Tuning an antibody against a DUF4286 family protein

A phenylalanine juts from a helix of the target, a DUF4286 family protein from Bacteroidota, offering an antibody Fv an aromatic surface beside a run of strands and loops. No experiments were used here; all structures and binding effects are computational predictions.

Target: MEVKESTANEMLYNVTVSIEPSLEPDWLLWMQTIHIPEVLKTQCFSRCVLSKVNGNEPNECTYSILYWAKDQVALNHYFNTYAEELQQQHKLRYDGNFVAFRTTMDLINTILA

Starting Fv: VH: QVQLVQSGGGVVQPGRSLKLSCLASGYRFSISIMNWVKQRPGRGLEWIGRILVVNGKTHYNQDFKDRFTISRDKSKNTLYLQMNSLRPEDTAVYYCARDSDEKLVDWGQGTLVTVSS VL: DIQMTQSPSTLSASVGDRVTITCKASENVNYQLSWYQQKPGKAPKLLIYGAKTLQTGVPSRFSGSGSGTDFTLTISSLQPDDFATYYCGQNSNEPGTFGQGTKVEVK

A model of the two together, with the target as the first chain:
Amino acid sequence: MEVKESTANEMLYNVTVSIEPSLEPDWLLWMQTIHIPEVLKTQCFSRCVLSKVNGNEPNECTYSILYWAKDQVALNHYFNTYAEELQQQHKLRYDGNFVAFRTTMDLINTILA
Amino acid sequence: QVQLVQSGGGVVQPGRSLKLSCLASGYRFSISIMNWVKQRPGRGLEWIGRILVVNGKTHYNQDFKDRFTISRDKSKNTLYLQMNSLRPEDTAVYYCARDSDEKLVDWGQGTLVTVSS
Amino acid sequence: DIQMTQSPSTLSASVGDRVTITCKASENVNYQLSWYQQKPGKAPKLLIYGAKTLQTGVPSRFSGSGSGTDFTLTISSLQPDDFATYYCGQNSNEPGTFGQGTKVEVK
Repeated sequence: MEVKESTANEMLYNVTVSIEPSLEPDWLLWMQTIHIPEVLKTQCFSRCVLSKVNGNEPNECTYSILYWAKDQVALNHYFNTYAEELQQQHKLRYDGNFVAFRTTMDLINTILA
Repeated sequence: QVQLVQSGGGVVQPGRSLKLSCLASGYRFSISIMNWVKQRPGRGLEWIGRILVVNGKTHYNQDFKDRFTISRDKSKNTLYLQMNSLRPEDTAVYYCARDSDEKLVDWGQGTLVTVSS
Repeated sequence: DIQMTQSPSTLSASVGDRVTITCKASENVNYQLSWYQQKPGKAPKLLIYGAKTLQTGVPSRFSGSGSGTDFTLTISSLQPDDFATYYCGQNSNEPGTFGQGTKVEVK
């Protein structure tokens, strides 16, 4: 069994999504079974972590979808080649019922316990 | 039809406070991202910050974070900008704008704030 | 912060002219660049997003191009309604930032 650490040039791409509560079960199923796998199939990202944000509001459904890109080149390739179409797929299904906010980050270090 | 109707401007003395309002209609305000943008007379646009209406989470341009607070009232479909310790350089038109997919798709008519002694 | 630099600051043109405005970002913004039009006394209006996509209702004489750091807004045949100030902007990296503006005025 071989474990490889990330390179020094890794990039993180986070998408924060707030989804209409009545659509949350459908959105979670579609994200996990269709959309995130399609993003990963582009081979621009090696990993995705989907997390629900613990909110202050009783009907808030906010999620973090965090992707790891091996470097800036991979991240640029995703945006130039795949992002518009994949974002349009999400928009066609949920427009009017979600908002999204996107952040890119330089991975500084991963520190293990 | 999306409408953003602004109010609350006026002339105030330096050091005073003012609260601007932006009333939203024609879309689901409760699940939206709203922004404030400043434009000094004869100058360009300057982003103040944004708020995720669903939970009240805000992000600010650091130049404004100390004195300006963005808030909202979901039940009134209203966005607010609280401006404290006003200075002459705060004299500007202030716009609210709806963010859709990281672009500002709808803008209010603007509110003039004049800070002078 | 990502600085957005527009060129030229002012442009004199006649109806029918091809007008080109450039916007340079100090850091990579990929394709996440918008163009706004503002007339005196009015709020800005979104023209183009994603560097090249026209907002609904925007005439086809407007076009956008570029990615990364270098972007261009083109008006293929300037009309009287197009005399205005144009801003590029990005809202993908905090803080959101705008170019200084390009005023397109009657020659």

The prefixes H: and L: mark the antibody's heavy and light chains, each numbered sequentially. Unprefixed residues, such as that phenylalanine, F79, belong to the target.

Round 1 tried L:E94L, at a CDR-L3 glutamate with no steady target contact. Predicted binding improved, making this the running best. The leucine found no steady partner either, so the contacts did not explain the gain.

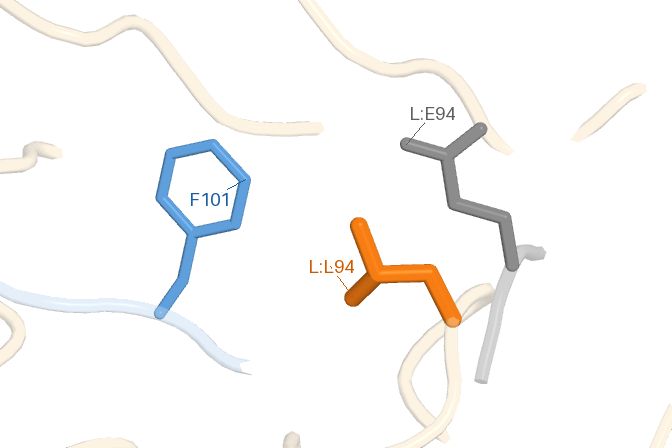
L:E94L near F101, with the old side chain gray, the new one orange and the target blue. Here and below, any dashes link polar atoms that lie close in one sampled model; the text counts only contacts that most of the models share.

Round 2 tried L:N30D+L:Y31M in CDR-L1, where the asparagine rested on F79 and the tyrosine grazed it. The variant lost modelled affinity. The aspartate only brushed F79, the methionine made no steady contact, and L:N28 lost its hydrogen bond to N76. Looser coverage of the helix was the likely cost.

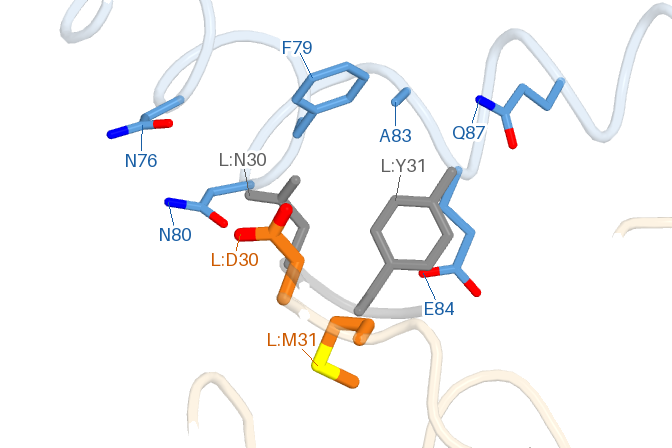
L:N30D+L:Y31M with N76, F79 and N80.

Round 3 tried H:V54I+L:N30G, replacing a CDR-H2 valine against E60 and the asparagine on F79. This mutant was expected to bind far less avidly than the running best. It had no reliable pose to inspect. Glycine may have left F79 uncovered, but either mutation could have been responsible.

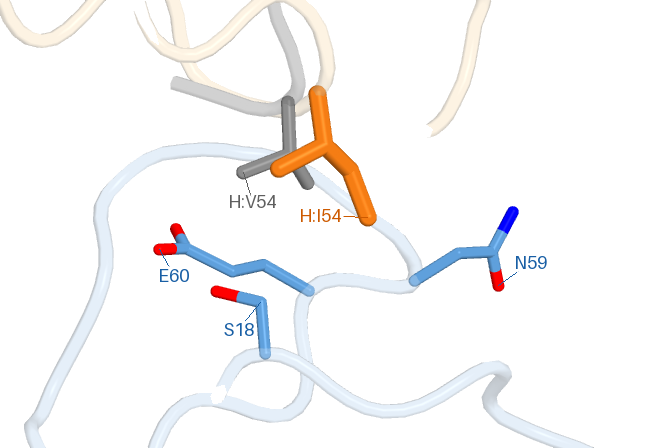
H:V54I with S18, N59 and E60.

Round 4 tried H:E102Y+L:Y31S. The CDR-H3 glutamate had a salt bridge with R102 and a hydrogen bond to its backbone, while the tyrosine skimmed F79. Computed binding suffered badly, and the binder could not be placed with confidence. Losing the charge opposite R102 was a plausible, unisolated cause.

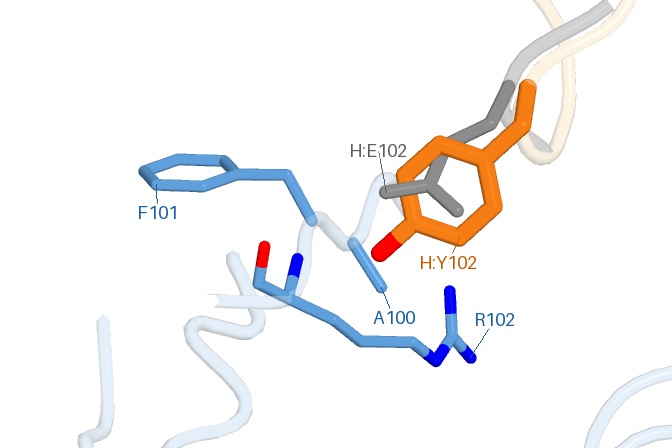
H:E102Y laid onto the earlier pose, with A100, F101 and R102.

Round 5 tried H:S30I, at a CDR-H1 serine with no lasting contact. The variant lost predicted affinity. Isoleucine gained no partner, while H:R28 lost its hydrogen bond to N97 and H:I31 slipped off I19. The branched side chain may have disturbed the loop.

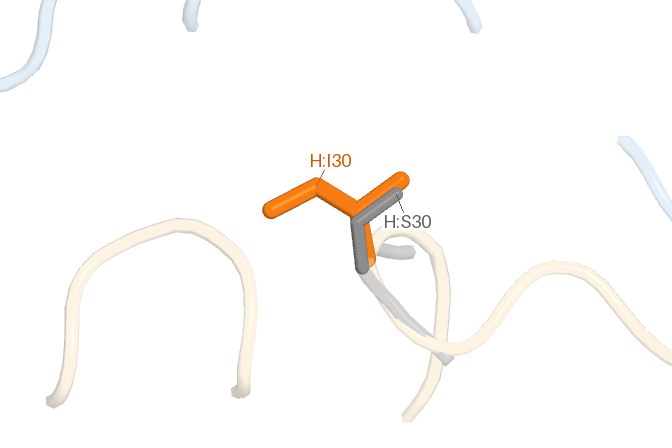
H:S30I, with no target residue close enough to draw.

Round 6 tried H:R28T+H:I31E+H:V54R+L:T53H. H:R28 had a salt bridge with E20 and a hydrogen bond to N97, H:I31 lay on S18 and I19, H:V54 met E60, and L:T53 grazed E84. The mutant was expected to bind much more weakly, and its pose was uncertain. Trading a basic residue for a neutral one and adding an acid near E20 may both have hurt.

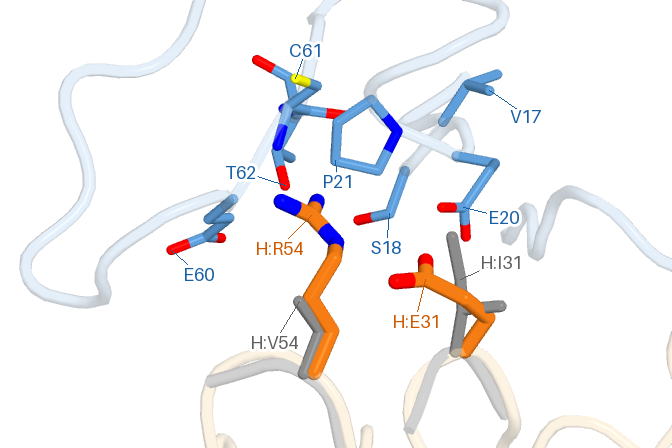
H:I31E and H:V54R laid onto the earlier pose, with S18, E20 and E60.

Round 7 tried H:I31V+H:I33R+H:V54H+L:Y49H. The heavy-chain residues had touched S18 and I19, V99, and E60, respectively, and the framework tyrosine had brushed K91. Modelled binding fell sharply, leaving no dependable pose. Arginine would be a poor partner for nonpolar V99, though the blame could not be divided.

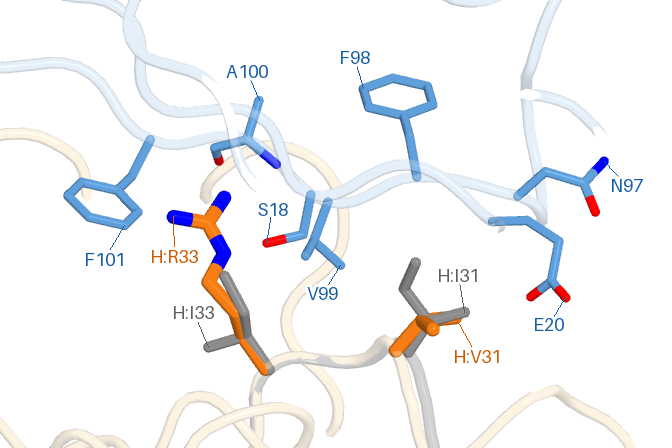
H:I31V and H:I33R laid onto the earlier pose, with S18, F98, V99 and F101.

Round 8 tried H:I31S+H:N55Y+L:Y31F+L:Q32D. H:I31 had covered S18 and I19, H:N55 had hydrogen-bonded to E60, and the light-chain pair had lightly touched F79 and R102, respectively. The variant lost a great deal of predicted affinity and settled into no trustworthy pose. It may have sacrificed packing and a hydrogen bond together.

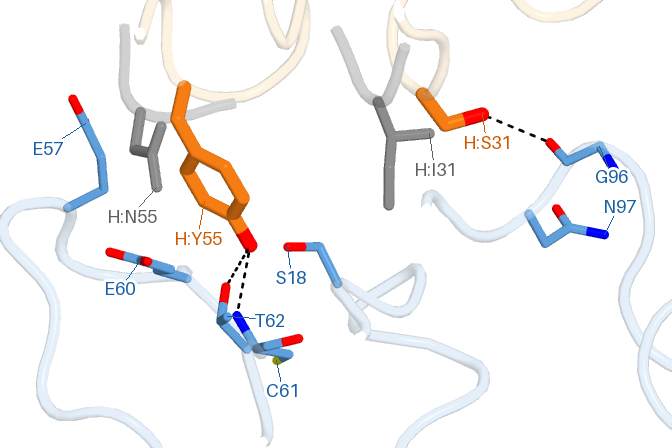
H:I31S and H:N55Y with S18, E60 and N97.

Round 9 tried H:I33N alone, at the CDR-H1 isoleucine on V99. The mutant was expected to bind less avidly. Asparagine still touched V99, H:E102 reached F101, and L:T53 gained a hydrogen bond to E84. More contacts did not help, probably because a polar amide is costly to bury against valine.

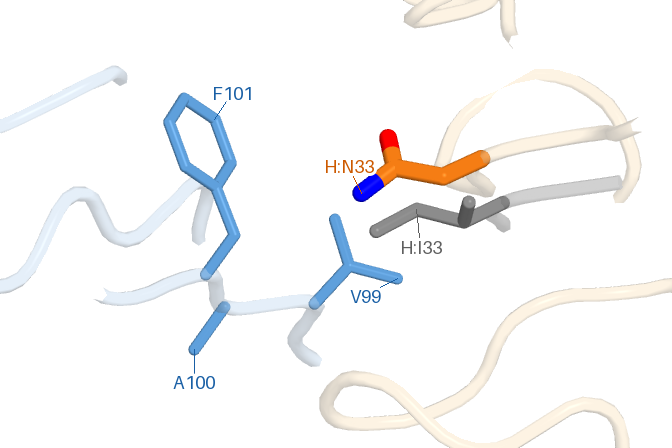
H:I33N with V99, A100 and F101.

Round 10 tried H:I31F+H:V54I, at the isoleucine on S18 and I19 and the valine on E60. Predicted binding improved greatly, and both mutations joined the running best. The phenylalanine spread over I19, E20, N97, F98 and V99, while H:I54 stayed on E60. H:I33 reached F101, H:E102 packed against R102, and L:N30 hydrogen-bonded to Q72, although H:K74 lost its salt bridge with E57. The ring's broad fit was the likeliest reason, but it was not tested alone. The result also cast suspicion on the glycine in round 3.

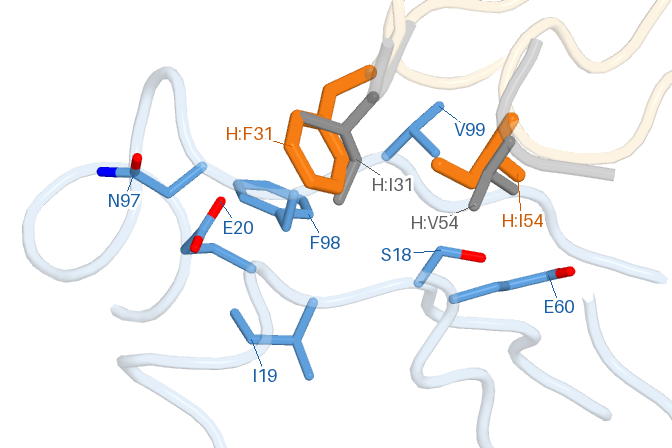
H:I31F+H:V54I with I19, E20, E60, N97, F98 and V99.

Round 11 tried L:N30F+L:Y31P. Both old residues now lay on F79, with the asparagine hydrogen-bonded to Q72 and the tyrosine to N80. The variant roughly kept its modelled affinity and was not adopted. Phenylalanine settled on N76 and N80, and proline on F79. New packing perhaps just offset the lost hydrogen bonds.

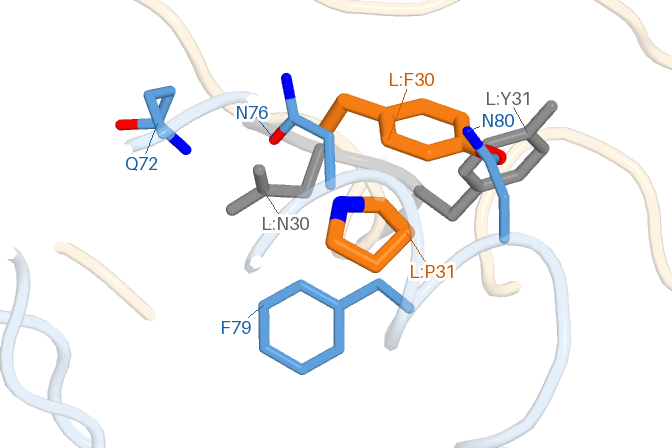
L:N30F+L:Y31P with Q72, N76, F79 and N80.

Round 12 tried H:D99E+H:S100E+L:N30F+L:T53I. H:D99 had no steady contact, H:S100 grazed K91, L:N30 met Q72 and F79, and L:T53 hydrogen-bonded to E84. The mutant was expected to bind more avidly and became the running best. H:E100 formed a salt bridge with K91, H:E99 remained unengaged, and L:I53 kept only packing against E84. With L:Y31 retained, L:F30 nestled among M11, Q72, L75, N76, F79 and T104. That largely nonpolar cradle and the new charge pair may have shared the credit.

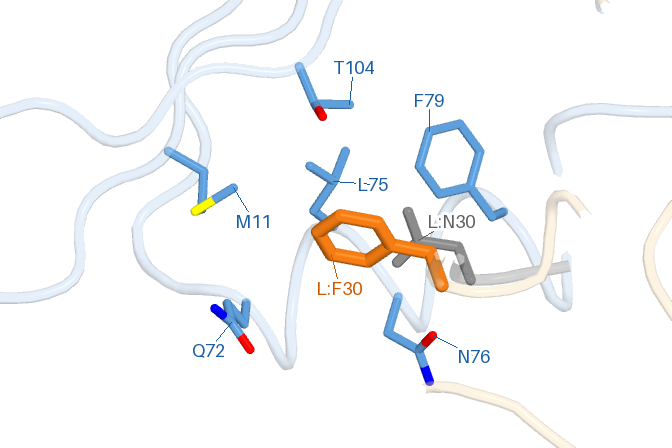
L:N30F with M11, Q72, L75, N76, F79 and T104.

Round 13 tried L:Q32W+L:A51V, at a glutamine on F79 and a CDR-L2 alanine with no steady contact. Computed binding was essentially unaffected, so the running best stood. Tryptophan reached Y13, F79, R102 and T104, while valine found no partner. L:Y31 lost packing on N76 and N80, and L:Y49 on E84, possibly cancelling any gain.

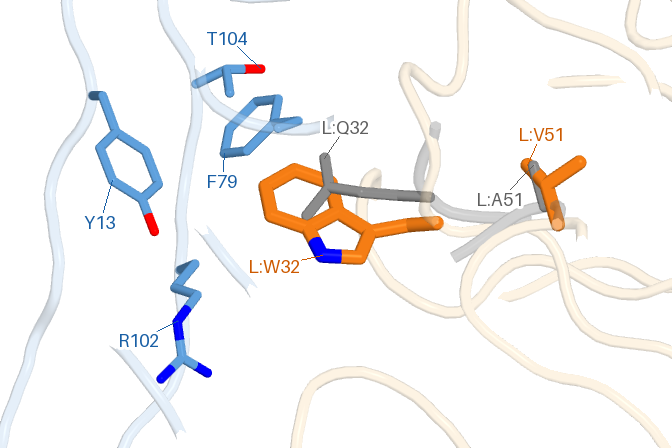
L:Q32W+L:A51V with Y13, F79, R102 and T104.

Round 14 tried H:E102Q, at the glutamate paired with R102. The variant lost predicted affinity. Glutamine preserved the packing and backbone hydrogen bond but not the salt bridge, and H:F31 left V99. With the shape nearly unchanged, this pointed to the charge, consistent with round 4.

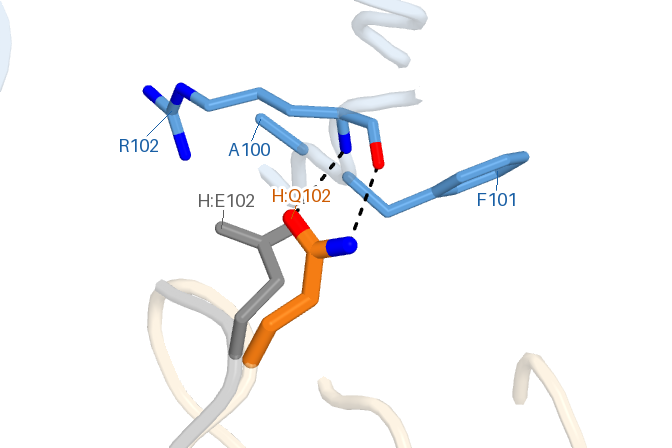
H:E102Q with A100, F101 and R102.

Round 15 tried H:L52F+L:F30Y, at a CDR-H2 leucine on F101 and the cradled phenylalanine. The mutant was expected to bind less avidly. H:F52 still touched F101, but L:Y30 lost M11 and Q72, H:F31 left V99, and H:I33 left F101. The hydroxyl may have fitted poorly, or the larger heavy-chain residue may have crowded its neighbours.

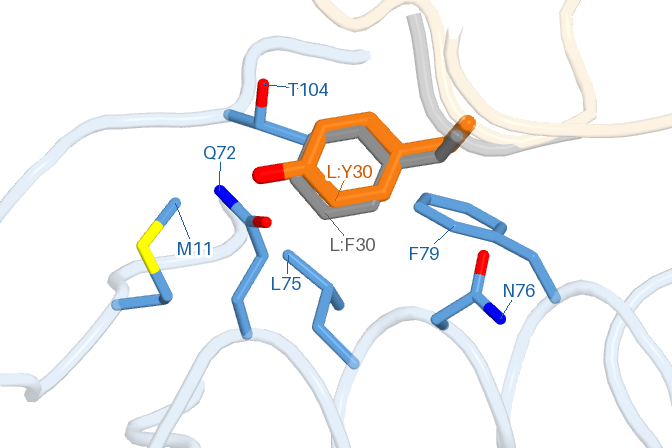
L:F30Y with M11, Q72, L75, N76, F79 and T104.

Round 16 tried L:Q32W+L:P95T, at the glutamine on F79 and a CDR-L3 proline with no steady contact. Predicted binding improved, and both were kept. Tryptophan again covered Y13, F79, R102 and T104. Threonine made no steady contact, but L:N93 gained hydrogen bonds to the side chain and backbone of T104, and H:L52 moved from F101 to V99. Since tryptophan brought no net gain in round 13, its companion probably mattered: removing proline may have let CDR-L3 settle, or the earlier valine may have interfered.

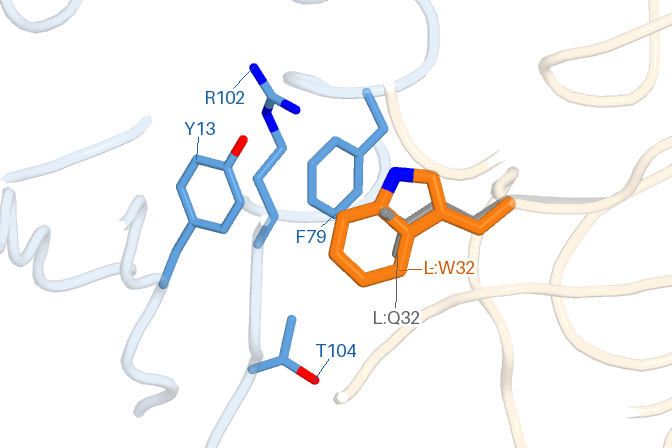
L:Q32W with Y13, F79, R102 and T104.

That design was the overall best, with a confidently modelled interface and far better predicted binding than the start. It carried H:I31F+H:V54I+H:D99E+H:S100E and L:N30F+L:Q32W+L:T53I+L:E94L+L:P95T.

Final Fv: VH: QVQLVQSGGGVVQPGRSLKLSCLASGYRFSFSIMNWVKQRPGRGLEWIGRILVINGKTHYNQDFKDRFTISRDKSKNTLYLQMNSLRPEDTAVYYCAREEDEKLVDWGQGTLVTVSS VL: DIQMTQSPSTLSASVGDRVTITCKASENVFYWLSWYQQKPGKAPKLLIYGAKILQTGVPSRFSGSGSGTDFTLTISSLQPDDFATYYCGQNSNLTGTFGQGTKVEVK

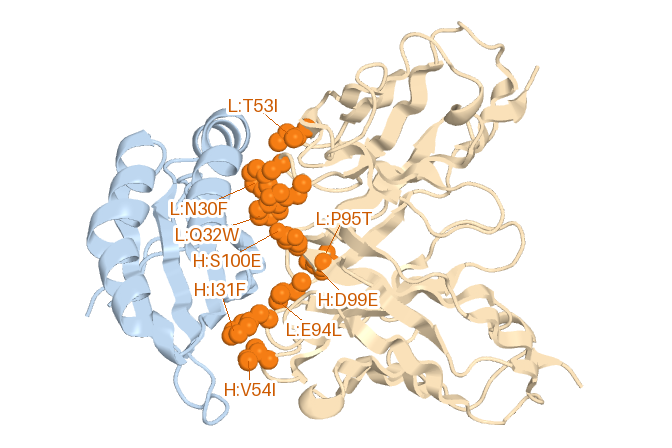
The final complex, with the target pale blue, the binder pale orange and the changed side chains as orange spheres.

The predictions favor aromatic coverage of two patches, with acidic residues between them. Around I19, F98, V99 and F101, they favor H:F31 supported by nonpolar H:I33. Around F79, they favor L:F30 reaching toward M11 and L75, L:Y31 along the helix and L:W32 toward Y13, although these rings arrived or were tested only alongside other mutations. K91 and R102 suit the carboxylates of H:E100, H:D101 and H:E102. At the rim, the best model retained H:R28 against E20 and the hydrogen-bonding amides of H:N55 at E60 and L:N93 at T104.

The clearest predicted things to avoid are neutralizing H:E102, putting a polar residue at H:33 and placing isoleucine at H:30. Small or charged replacements at H:31 and L:30 also fared poorly, though always in combination with other changes.